Biochemist: How does the starting antibody Fv sit on its target, the HicA-like toxin of an Enterobacteriaceae HicAB toxin-antitoxin system?

Target: MTMINDESVPNVQEVEEAINQVRHHFSDYNCSIKTDDYENEIFIRFPKSESHNPFNFTIDSKIFKRKARLKEHLEFIERQLKENGRI

Starting design: VH: EVQLVESGGGLMRPGGSLKLSCAASGFTFSYYHMSWVRQTPEKRLEWVAYINYNGSTIYYADTEKGRFTISRDNAKNTLYLQLSSLKIEDTAMYYCVRSESVDHPFAYWGQGTSVTVSS VL: DIKMTQSPSSMYASLGERVTFTCKASQDIDDFISWFQQRPGKSPKTLIYRATNLSDGVPSRFSGSGSGQDYSLTISSLEYEDMGVYFCLQSDSDTKTFGGGTKLELK

Computed backbone of the complex, before any changes:
Amino acid sequence: MTMINDESVPNVQEVEEAINQVRHHFSDYNCSIKTDDYENEIFIRFPKSESHNPFNFTIDSKIFKRKARLKEHLEFIERQLKENGRI
Amino acid sequence: EVQLVESGGGLMRPGGSLKLSCAASGFTFSYYHMSWVRQTPEKRLEWVAYINYNGSTIYYADTEKGRFTISRDNAKNTLYLQLSSLKIEDTAMYYCVRSESVDHPFAYWGQGTSVTVSS
Amino acid sequence: DIKMTQSPSSMYASLGERVTFTCKASQDIDDFISWFQQRPGKSPKTLIYRATNLSDGVPSRFSGSGSGQDYSLTISSLEYEDMGVYFCLQSDSDTKTFGGGTKLELK
């Protein structure tokens, strides 16, 4: 795999910090977190439960590389979960 | 349906103060980030201020730094903008705006309330 | 501040015509651009976010494109209700800035 040498491409530390921020934000939720092959996207899956349909969210590196942007975006995801009754 | 209704605009002299309100309905207000955007008589749009869903994060445009205060009362489903030290340049239609996400910052717009500053 | 330039200030088109609006940023904005329509006497309405995504309820004849500093909004086939002013907005920086707008009028 050839890495694209671009300032927008996150380094390993940025990806790990972003994943940790996501895990912390959703620590009370049942979700799985993974990245794509280039670590340019974080995928968050909230699985189906007896009371909820599954939810999937994708966060690209232009958002997750900036801690404040990521925080704002995770707050948006949380609103989507609350509107669908997942608390 | 999402409804945002601004009020509190009026005719003011330079140096005055005014508090704008935005009544929200049709959605759970405390779940959403909010902004104020204004439109000048020349029809230019200018972002003014941002407040996140619980009020813990606030940003202001540089031109309004120190003169305006954004706030919200989630129990009353109301967004506020306190305008102080008004200038003629602050004459505009002021819009209440709901945000969906960081990449969708101005998803829904209110009807606007008019502020006129003249001597 | 990131400057957003929309030109021309007005354009004319006929019903059914393909219409393209352009917006140029003073620096790379990473697709953090939104497009808005303001019909006469109405408040603005969001059409496109993050360069290419249609906002809820926006007809599929609207589309966004571009990258870096150069972005476009296209109406594939102009309808009467599409008259108004179109604005772009960059949200790449904490200080969000709009373009000056382009007015669309019928021939």

Structural biologist: All structures and binding outcomes here are computed, not measured. Numbering runs sequentially along each chain; residues marked heavy or light are the antibody's, and all others are the target's.

The site is mostly helical. Light-chain aspartates meet the basic Lys62, Arg66 and Arg69. Heavy Val102 rests against Ile63, Arg69, Glu72 and His73, while heavy-chain tyrosines cover the stretch from Glu72 to Glu83. This design is our first baseline.

Biochemist: Take tyrosine in place of heavy Val102, proline for heavy Ser101, which touches Phe76, and aspartate for heavy Asn54, which has no steady contact. Does that strengthen or weaken the complex?

Structural biologist: It is predicted to weaken it greatly. No reliable pose emerges. Tyrosine may crowd the valine's site, or proline may distort the loop.

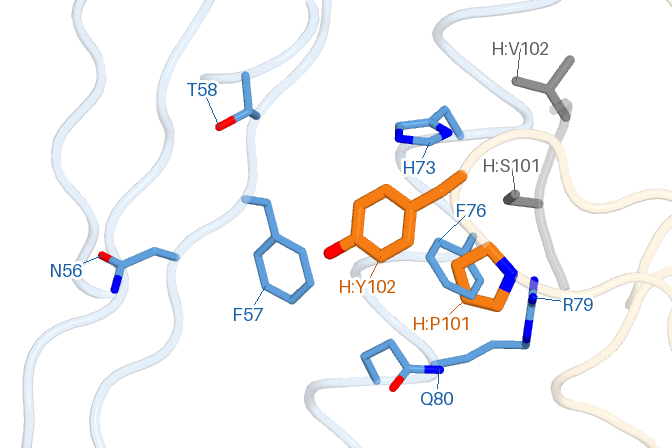
Tyrosine for heavy Val102 and proline for heavy Ser101 are overlaid on the baseline pose, old side chains gray, new ones orange, and target residues, including His73, Phe76 and Arg79, blue. These views use one predicted model apiece and draw its polar contacts as dashes; the text counts only contacts that most of the models share.

Biochemist: Light Phe32 lies against Lys62, Ile63 and Arg69; heavy Asp103 grazes Ile63, and light Ser93 grazes Arg69. Would you expect isoleucine, asparagine and arginine, respectively, to destabilise the complex?

Structural biologist: Yes, it is predicted to be less stable. The new contacts are uncertain, but removing an acid and adding arginine probably suits this basic patch poorly.

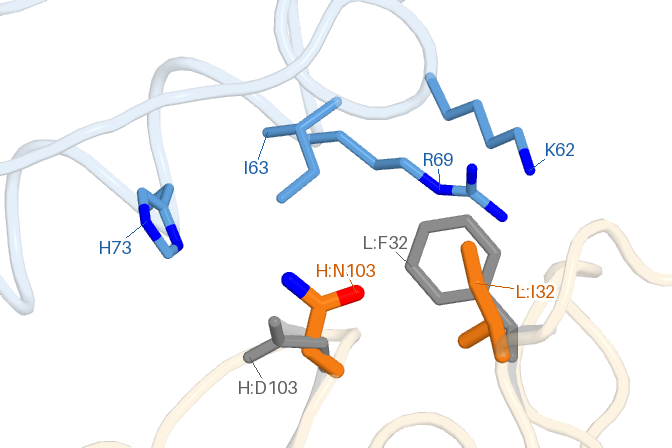
Isoleucine for light Phe32 and asparagine for heavy Asp103 are overlaid on the baseline pose near Lys62, Ile63, Arg69 and His73.

Biochemist: Heavy Glu100 makes a backbone hydrogen bond with Arg79, and light Asp92 forms salt bridges with Arg66 and Arg69. Do threonine and glycine, respectively, plus leucine in place of heavy Val102, improve complementarity?

Structural biologist: No, predicted binding worsens sharply, with no dependable pose. Glycine cannot balance those arginines' charge, which may be part of the cost.

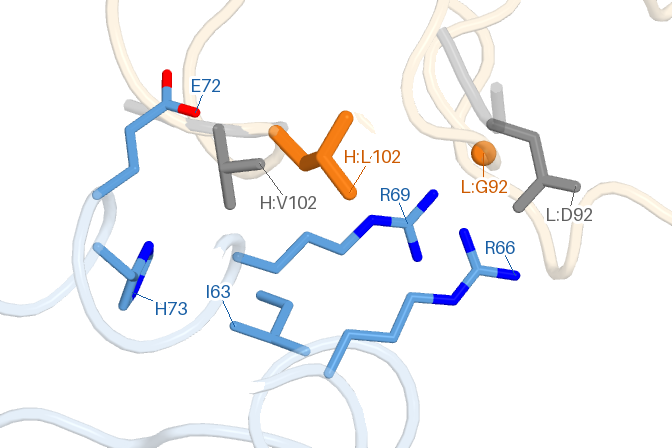
Leucine for heavy Val102 and glycine for light Asp92 are overlaid on the baseline pose near Ile63, Arg66 and Arg69.

Biochemist: Heavy His33 contacts Glu72 and Glu75. Would arginine there be a gain or a loss, alongside asparagine for heavy Ser101, beside Phe76, and tryptophan for light Phe32, beside Ile63?

Structural biologist: A large predicted loss. The pose is unresolved, but all three side chains grow, so crowding could outweigh arginine's attraction to the glutamates.

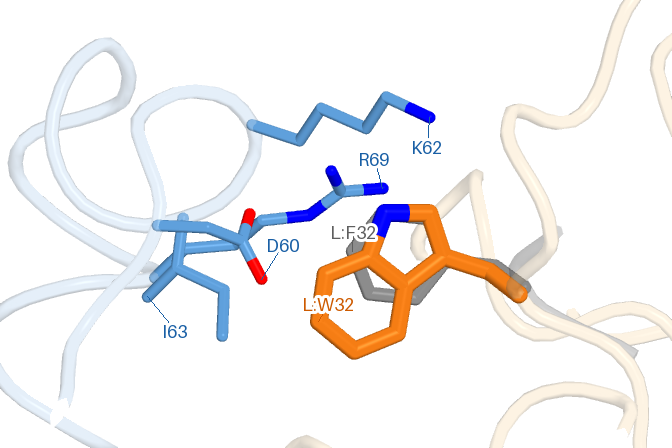
Tryptophan for light Phe32 is overlaid on the baseline pose near Asp60, Lys62, Ile63 and Arg69.

Biochemist: Now serine replaces heavy His33 by those glutamates, with asparagine for heavy Ser30 and threonine for heavy Ile58, neither in steady contact. Would this mutant bind any differently from the baseline?

Structural biologist: Yes, more strongly in the prediction, and it becomes the baseline. Heavy Ser33 only brushes Glu75, and the other two still lack steady contacts. Elsewhere, heavy Asn52 gains a hydrogen bond to Glu75, heavy Thr57 one to Lys71, and heavy Glu100 a salt bridge to Arg79. The smaller serine may let neighbouring loops settle against the helix, though no substitution is isolated.

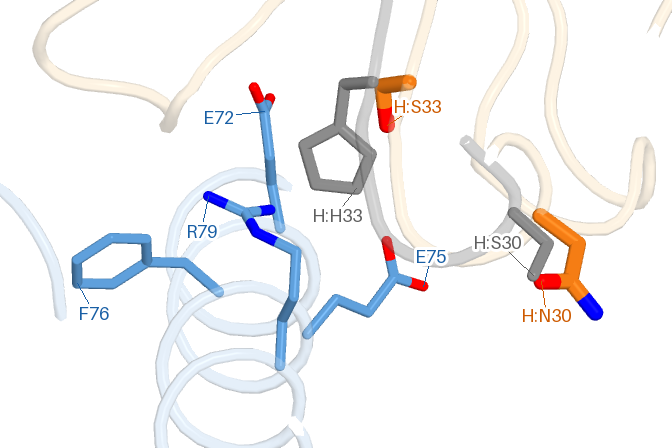
Serine for heavy His33 and asparagine for heavy Ser30 appear with Glu72, Glu75, Phe76 and Arg79.

Biochemist: Here heavy Tyr31 lies against Arg79, Lys82 and Glu83, light Phe32 against Arg69, and light Asp30 against Lys62. Does glutamate in place of both aromatics, with isoleucine for the aspartate, leave binding unchanged?

Structural biologist: No, computed binding drops steeply. Without a trustworthy pose, I can only infer that glutamates poorly replace rings that lay against long basic side chains.

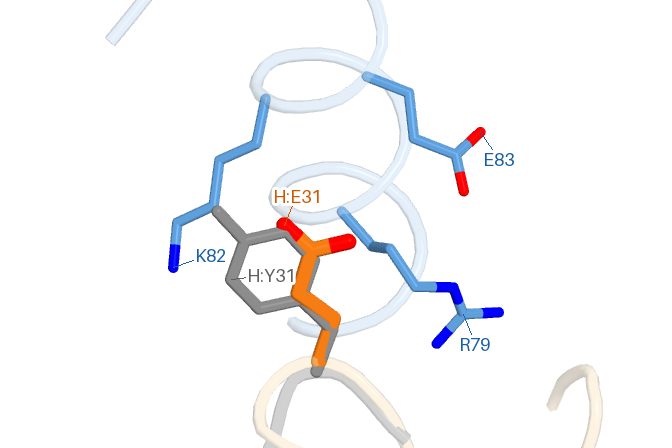
Glutamate for heavy Tyr31 appears with Arg79, Lys82 and Glu83.

Biochemist: Consider aspartate in place of light Ser91, which grazes Arg69, with serine for heavy Met34 and glycine for heavy Asn54, both without steady contacts. Is the complex stronger or weaker?

Structural biologist: Much stronger, as modelled, so all three join the baseline. None makes a steady contact itself. Heavy Tyr53 gains a hydrogen bond to Glu78, heavy Asn52 settles against Glu75, and heavy Thr57 trades its hydrogen bond with Lys71 for packing. Heavy Tyr32 loses its hydrogen bond to Glu83, and heavy Val102 a backbone one to Glu72. These exchanges hardly explain so large a gain; altered loop shape or extra negative charge near the basic patch might contribute.

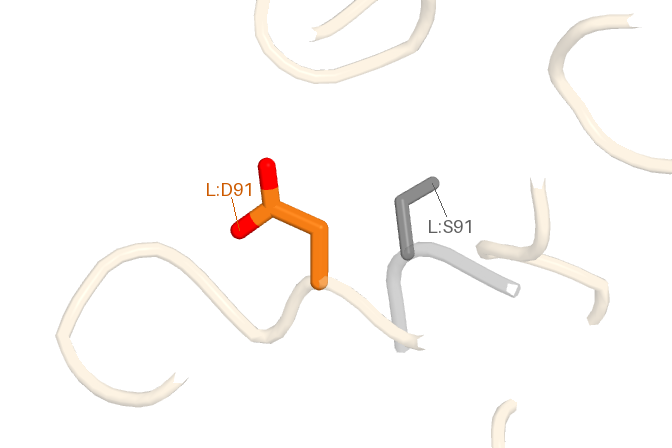
Aspartate for light Ser91 appears with no target residue close enough to draw.

Biochemist: Heavy Tyr59 skims Ala68 and Lys71. Light Phe32 contacts Lys62, Ile63 and Arg69, while light Ser93 now touches Ala68 and hydrogen-bonds to Glu72. Would arginine, leucine and threonine, respectively, destabilise the complex?

Structural biologist: Yes, severe destabilisation is expected. The placement is uncertain, but leucine may miss the ring's flat packing, and threonine's methyl could disturb the hydrogen bond.

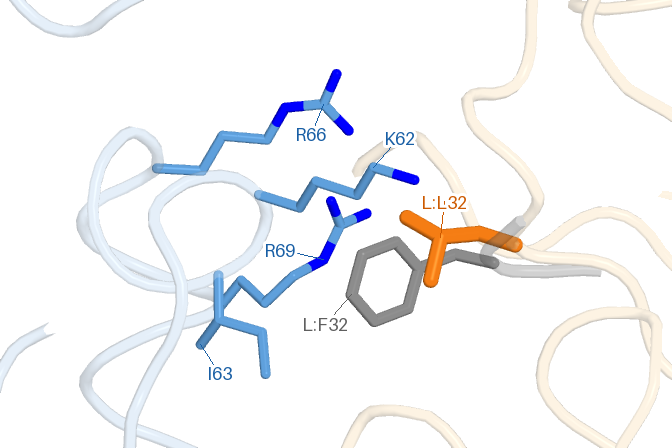
Leucine for light Phe32 appears with Lys62, Ile63, Arg66 and Arg69.

Biochemist: Heavy Tyr32 leans on Arg79. Does arginine there improve complementarity, together with valine for heavy Tyr59 and alanine for light Phe32?

Structural biologist: No, predicted binding is far worse, and no clear pose forms. Three rings disappear, and the new arginine may repel Arg79.

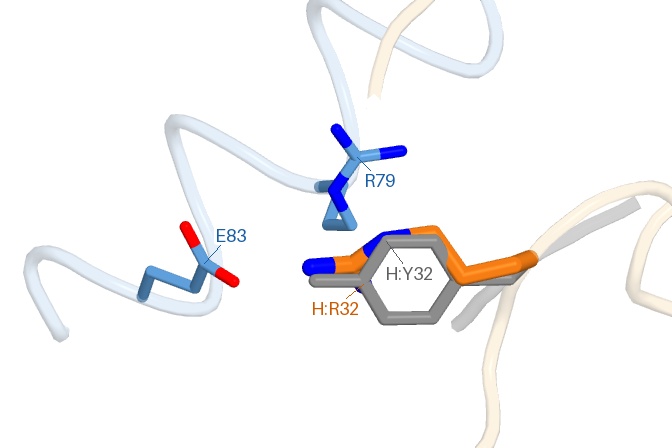
Arginine for heavy Tyr32 is overlaid on the baseline pose near Arg79 and Glu83.

Biochemist: Heavy Tyr50 brushes Glu72 and Glu75; heavy Tyr53 touches Glu75 and hydrogen-bonds to Glu78; light Asp30 touches Lys62 and pairs with Lys65 and Arg69. Would leucine, phenylalanine and serine, respectively, be a gain or a loss?

Structural biologist: A large computed loss. The new contacts cannot be assigned, but phenylalanine lacks the hydroxyl for Glu78 and serine lacks the charge for salt bridges; either could matter.

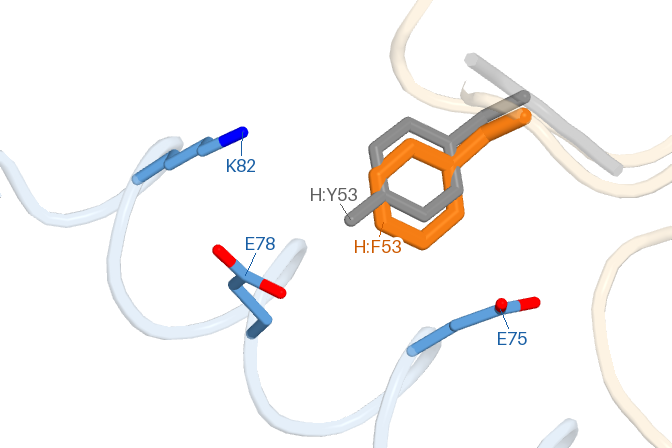
Phenylalanine for heavy Tyr53 appears with Glu75, Glu78 and Lys82.

Biochemist: Suppose heavy Asn30 and light Asp91, neither in steady contact, revert to serine, and aspartate replaces light Ser93, beside Ala68 and Glu72. Would binding differ?

Structural biologist: Yes, it is predicted to be far weaker. Light Asp93 only grazes Arg66 and Arg69, and light Ser91 grazes Arg69. Light Asp30 loses its salt bridges, and heavy Val102 leaves His73. In exchange, heavy Tyr50 and heavy Val102 gain contacts with Glu72, and light Arg50 pairs with Asp60. Glu72 may repel the new aspartate and shift the interface, though the reversions could also contribute.

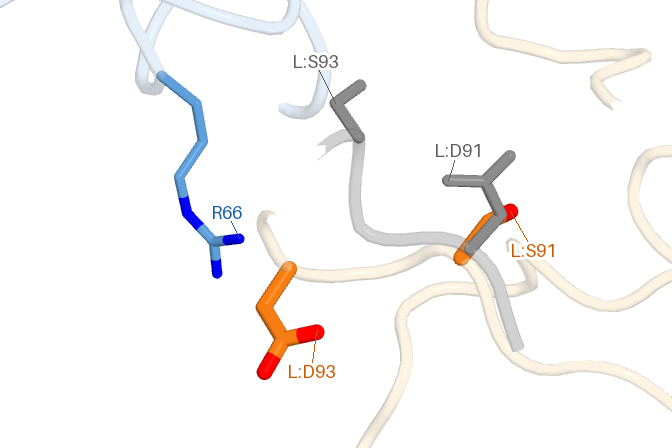
Aspartate for light Ser93 and serine for light Asp91 appear near Arg66, with the baseline overlaid on the new pose.

Biochemist: Take isoleucine in place of heavy Tyr31, beside Arg79 and Lys82, phenylalanine for heavy Tyr53, Glu78's partner, and proline for light Phe32, beside Ile63. Is binding unchanged?

Structural biologist: No, modelled binding falls greatly, without a settled pose. Lost ring packing, the missing hydroxyl and proline's backbone constraint are all plausible causes.

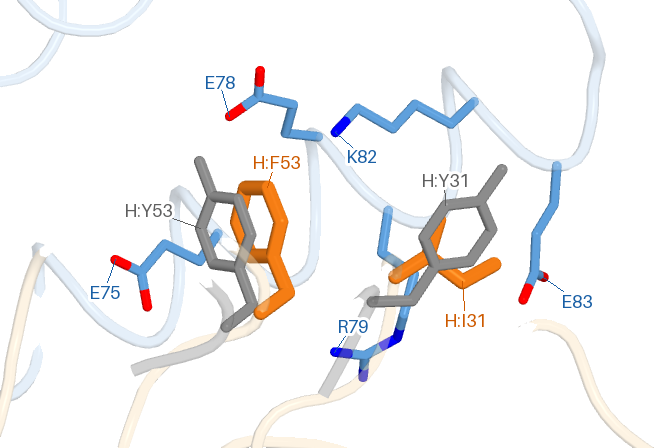
Isoleucine for heavy Tyr31 and phenylalanine for heavy Tyr53 appear with Glu75, Glu78, Arg79, Lys82 and Glu83.

Biochemist: What about glutamate for heavy Tyr32, against Arg79, serine for heavy Tyr59, near Lys71, and arginine for light Ser93, bonded to Glu72? Do they strengthen or weaken the complex?

Structural biologist: They weaken it greatly in the prediction, leaving the pose unclear. The charges look complementary, so ring packing and fit perhaps matter more here.

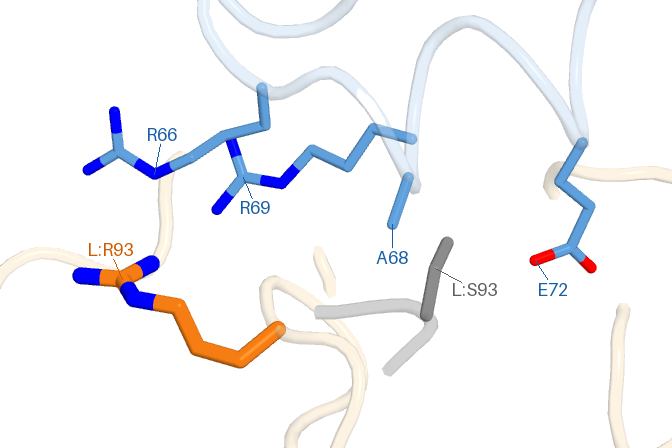
Arginine for light Ser93 is overlaid on the baseline pose near Arg66, Ala68, Arg69 and Glu72.

Biochemist: Would you expect asparagine for heavy Tyr50 and histidine for heavy Tyr53, both by Glu75, plus isoleucine for heavy Ser101, against Phe76, to destabilise the complex?

Structural biologist: Yes, it is predicted to be much less stable. The geometry is uncertain, but histidine may not reach Glu78, and isoleucine may crowd Phe76.

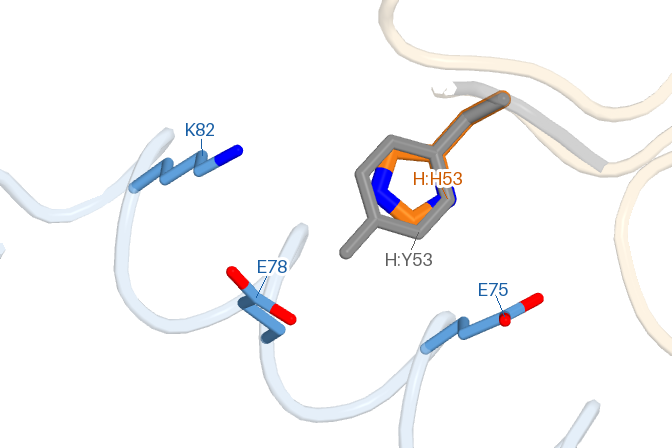
Histidine for heavy Tyr53 is overlaid on the baseline pose near Glu75, Glu78 and Lys82.

Biochemist: Heavy Tyr32 and heavy Glu100 contact Arg79, and light Asp92 pairs with Arg66 and Arg69. Do tryptophan, tyrosine and tryptophan, respectively, improve complementarity?

Structural biologist: No, computed binding worsens greatly, with no convincing pose. Added bulk probably cannot make up for removing acids that face arginines.

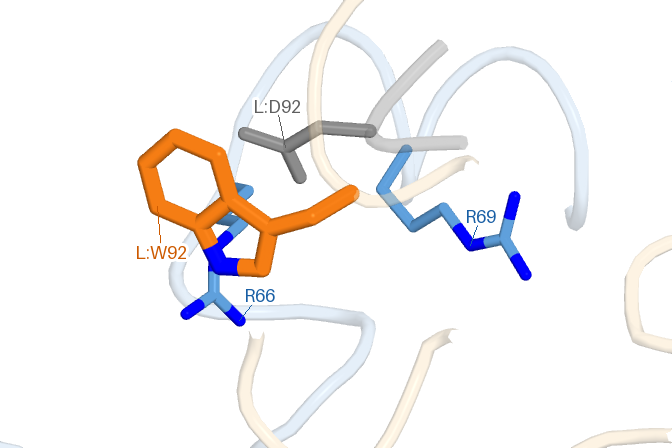
Tryptophan for light Asp92 appears with Arg66 and Arg69.

Biochemist: Which design comes out best?

Structural biologist: The one carrying heavy Asn30, Ser33, Ser34, Gly54 and Thr58, with light Asp91. It is predicted to bind far better than the start, with moderate confidence in its interface.

Final design: VH: EVQLVESGGGLMRPGGSLKLSCAASGFTFNYYSSSWVRQTPEKRLEWVAYINYGGSTTYYADTEKGRFTISRDNAKNTLYLQLSSLKIEDTAMYYCVRSESVDHPFAYWGQGTSVTVSS VL: DIKMTQSPSSMYASLGERVTFTCKASQDIDDFISWFQQRPGKSPKTLIYRATNLSDGVPSRFSGSGSGQDYSLTISSLEYEDMGVYFCLQDDSDTKTFGGGTKLELK

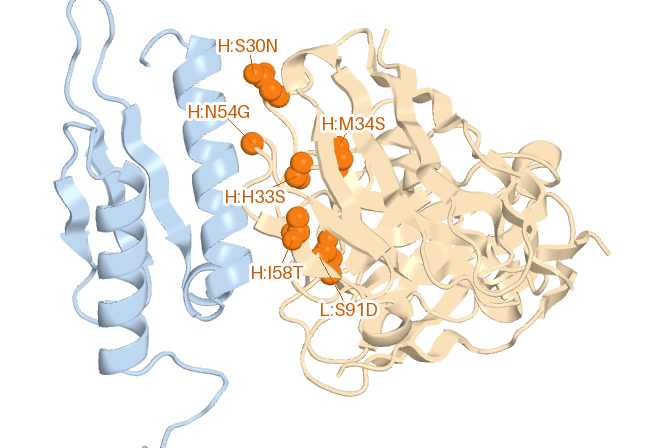
The whole final complex shows the target in pale blue and the binder in pale orange, with side chains that differ from the start as orange spheres.

Biochemist: So what does this target want from a binder?

Structural biologist: The predictions favor acids facing its basic patch: light Asp30, Asp31 and Asp92 against the target's Lys62, Lys65, Arg66 and Arg69. They favor light Phe32's ring and compact heavy Val102 around Ile63, and heavy Tyr31 and heavy Tyr32 against Arg79. The target's Glu72, Glu75 and Glu78 take neutral hydrogen-bond donors: light Ser93, heavy Asn52 and heavy Tyr53. Small side chains seem to suit heavy positions 33 and 101.

They disfavor mutants that strip those rings or acids, enlarge heavy Ser101 or heavy Val102, or put a charge at light Ser93. Substitutions without direct contacts also deserve attention. Because every mutant combines substitutions, each single-position preference remains an inference.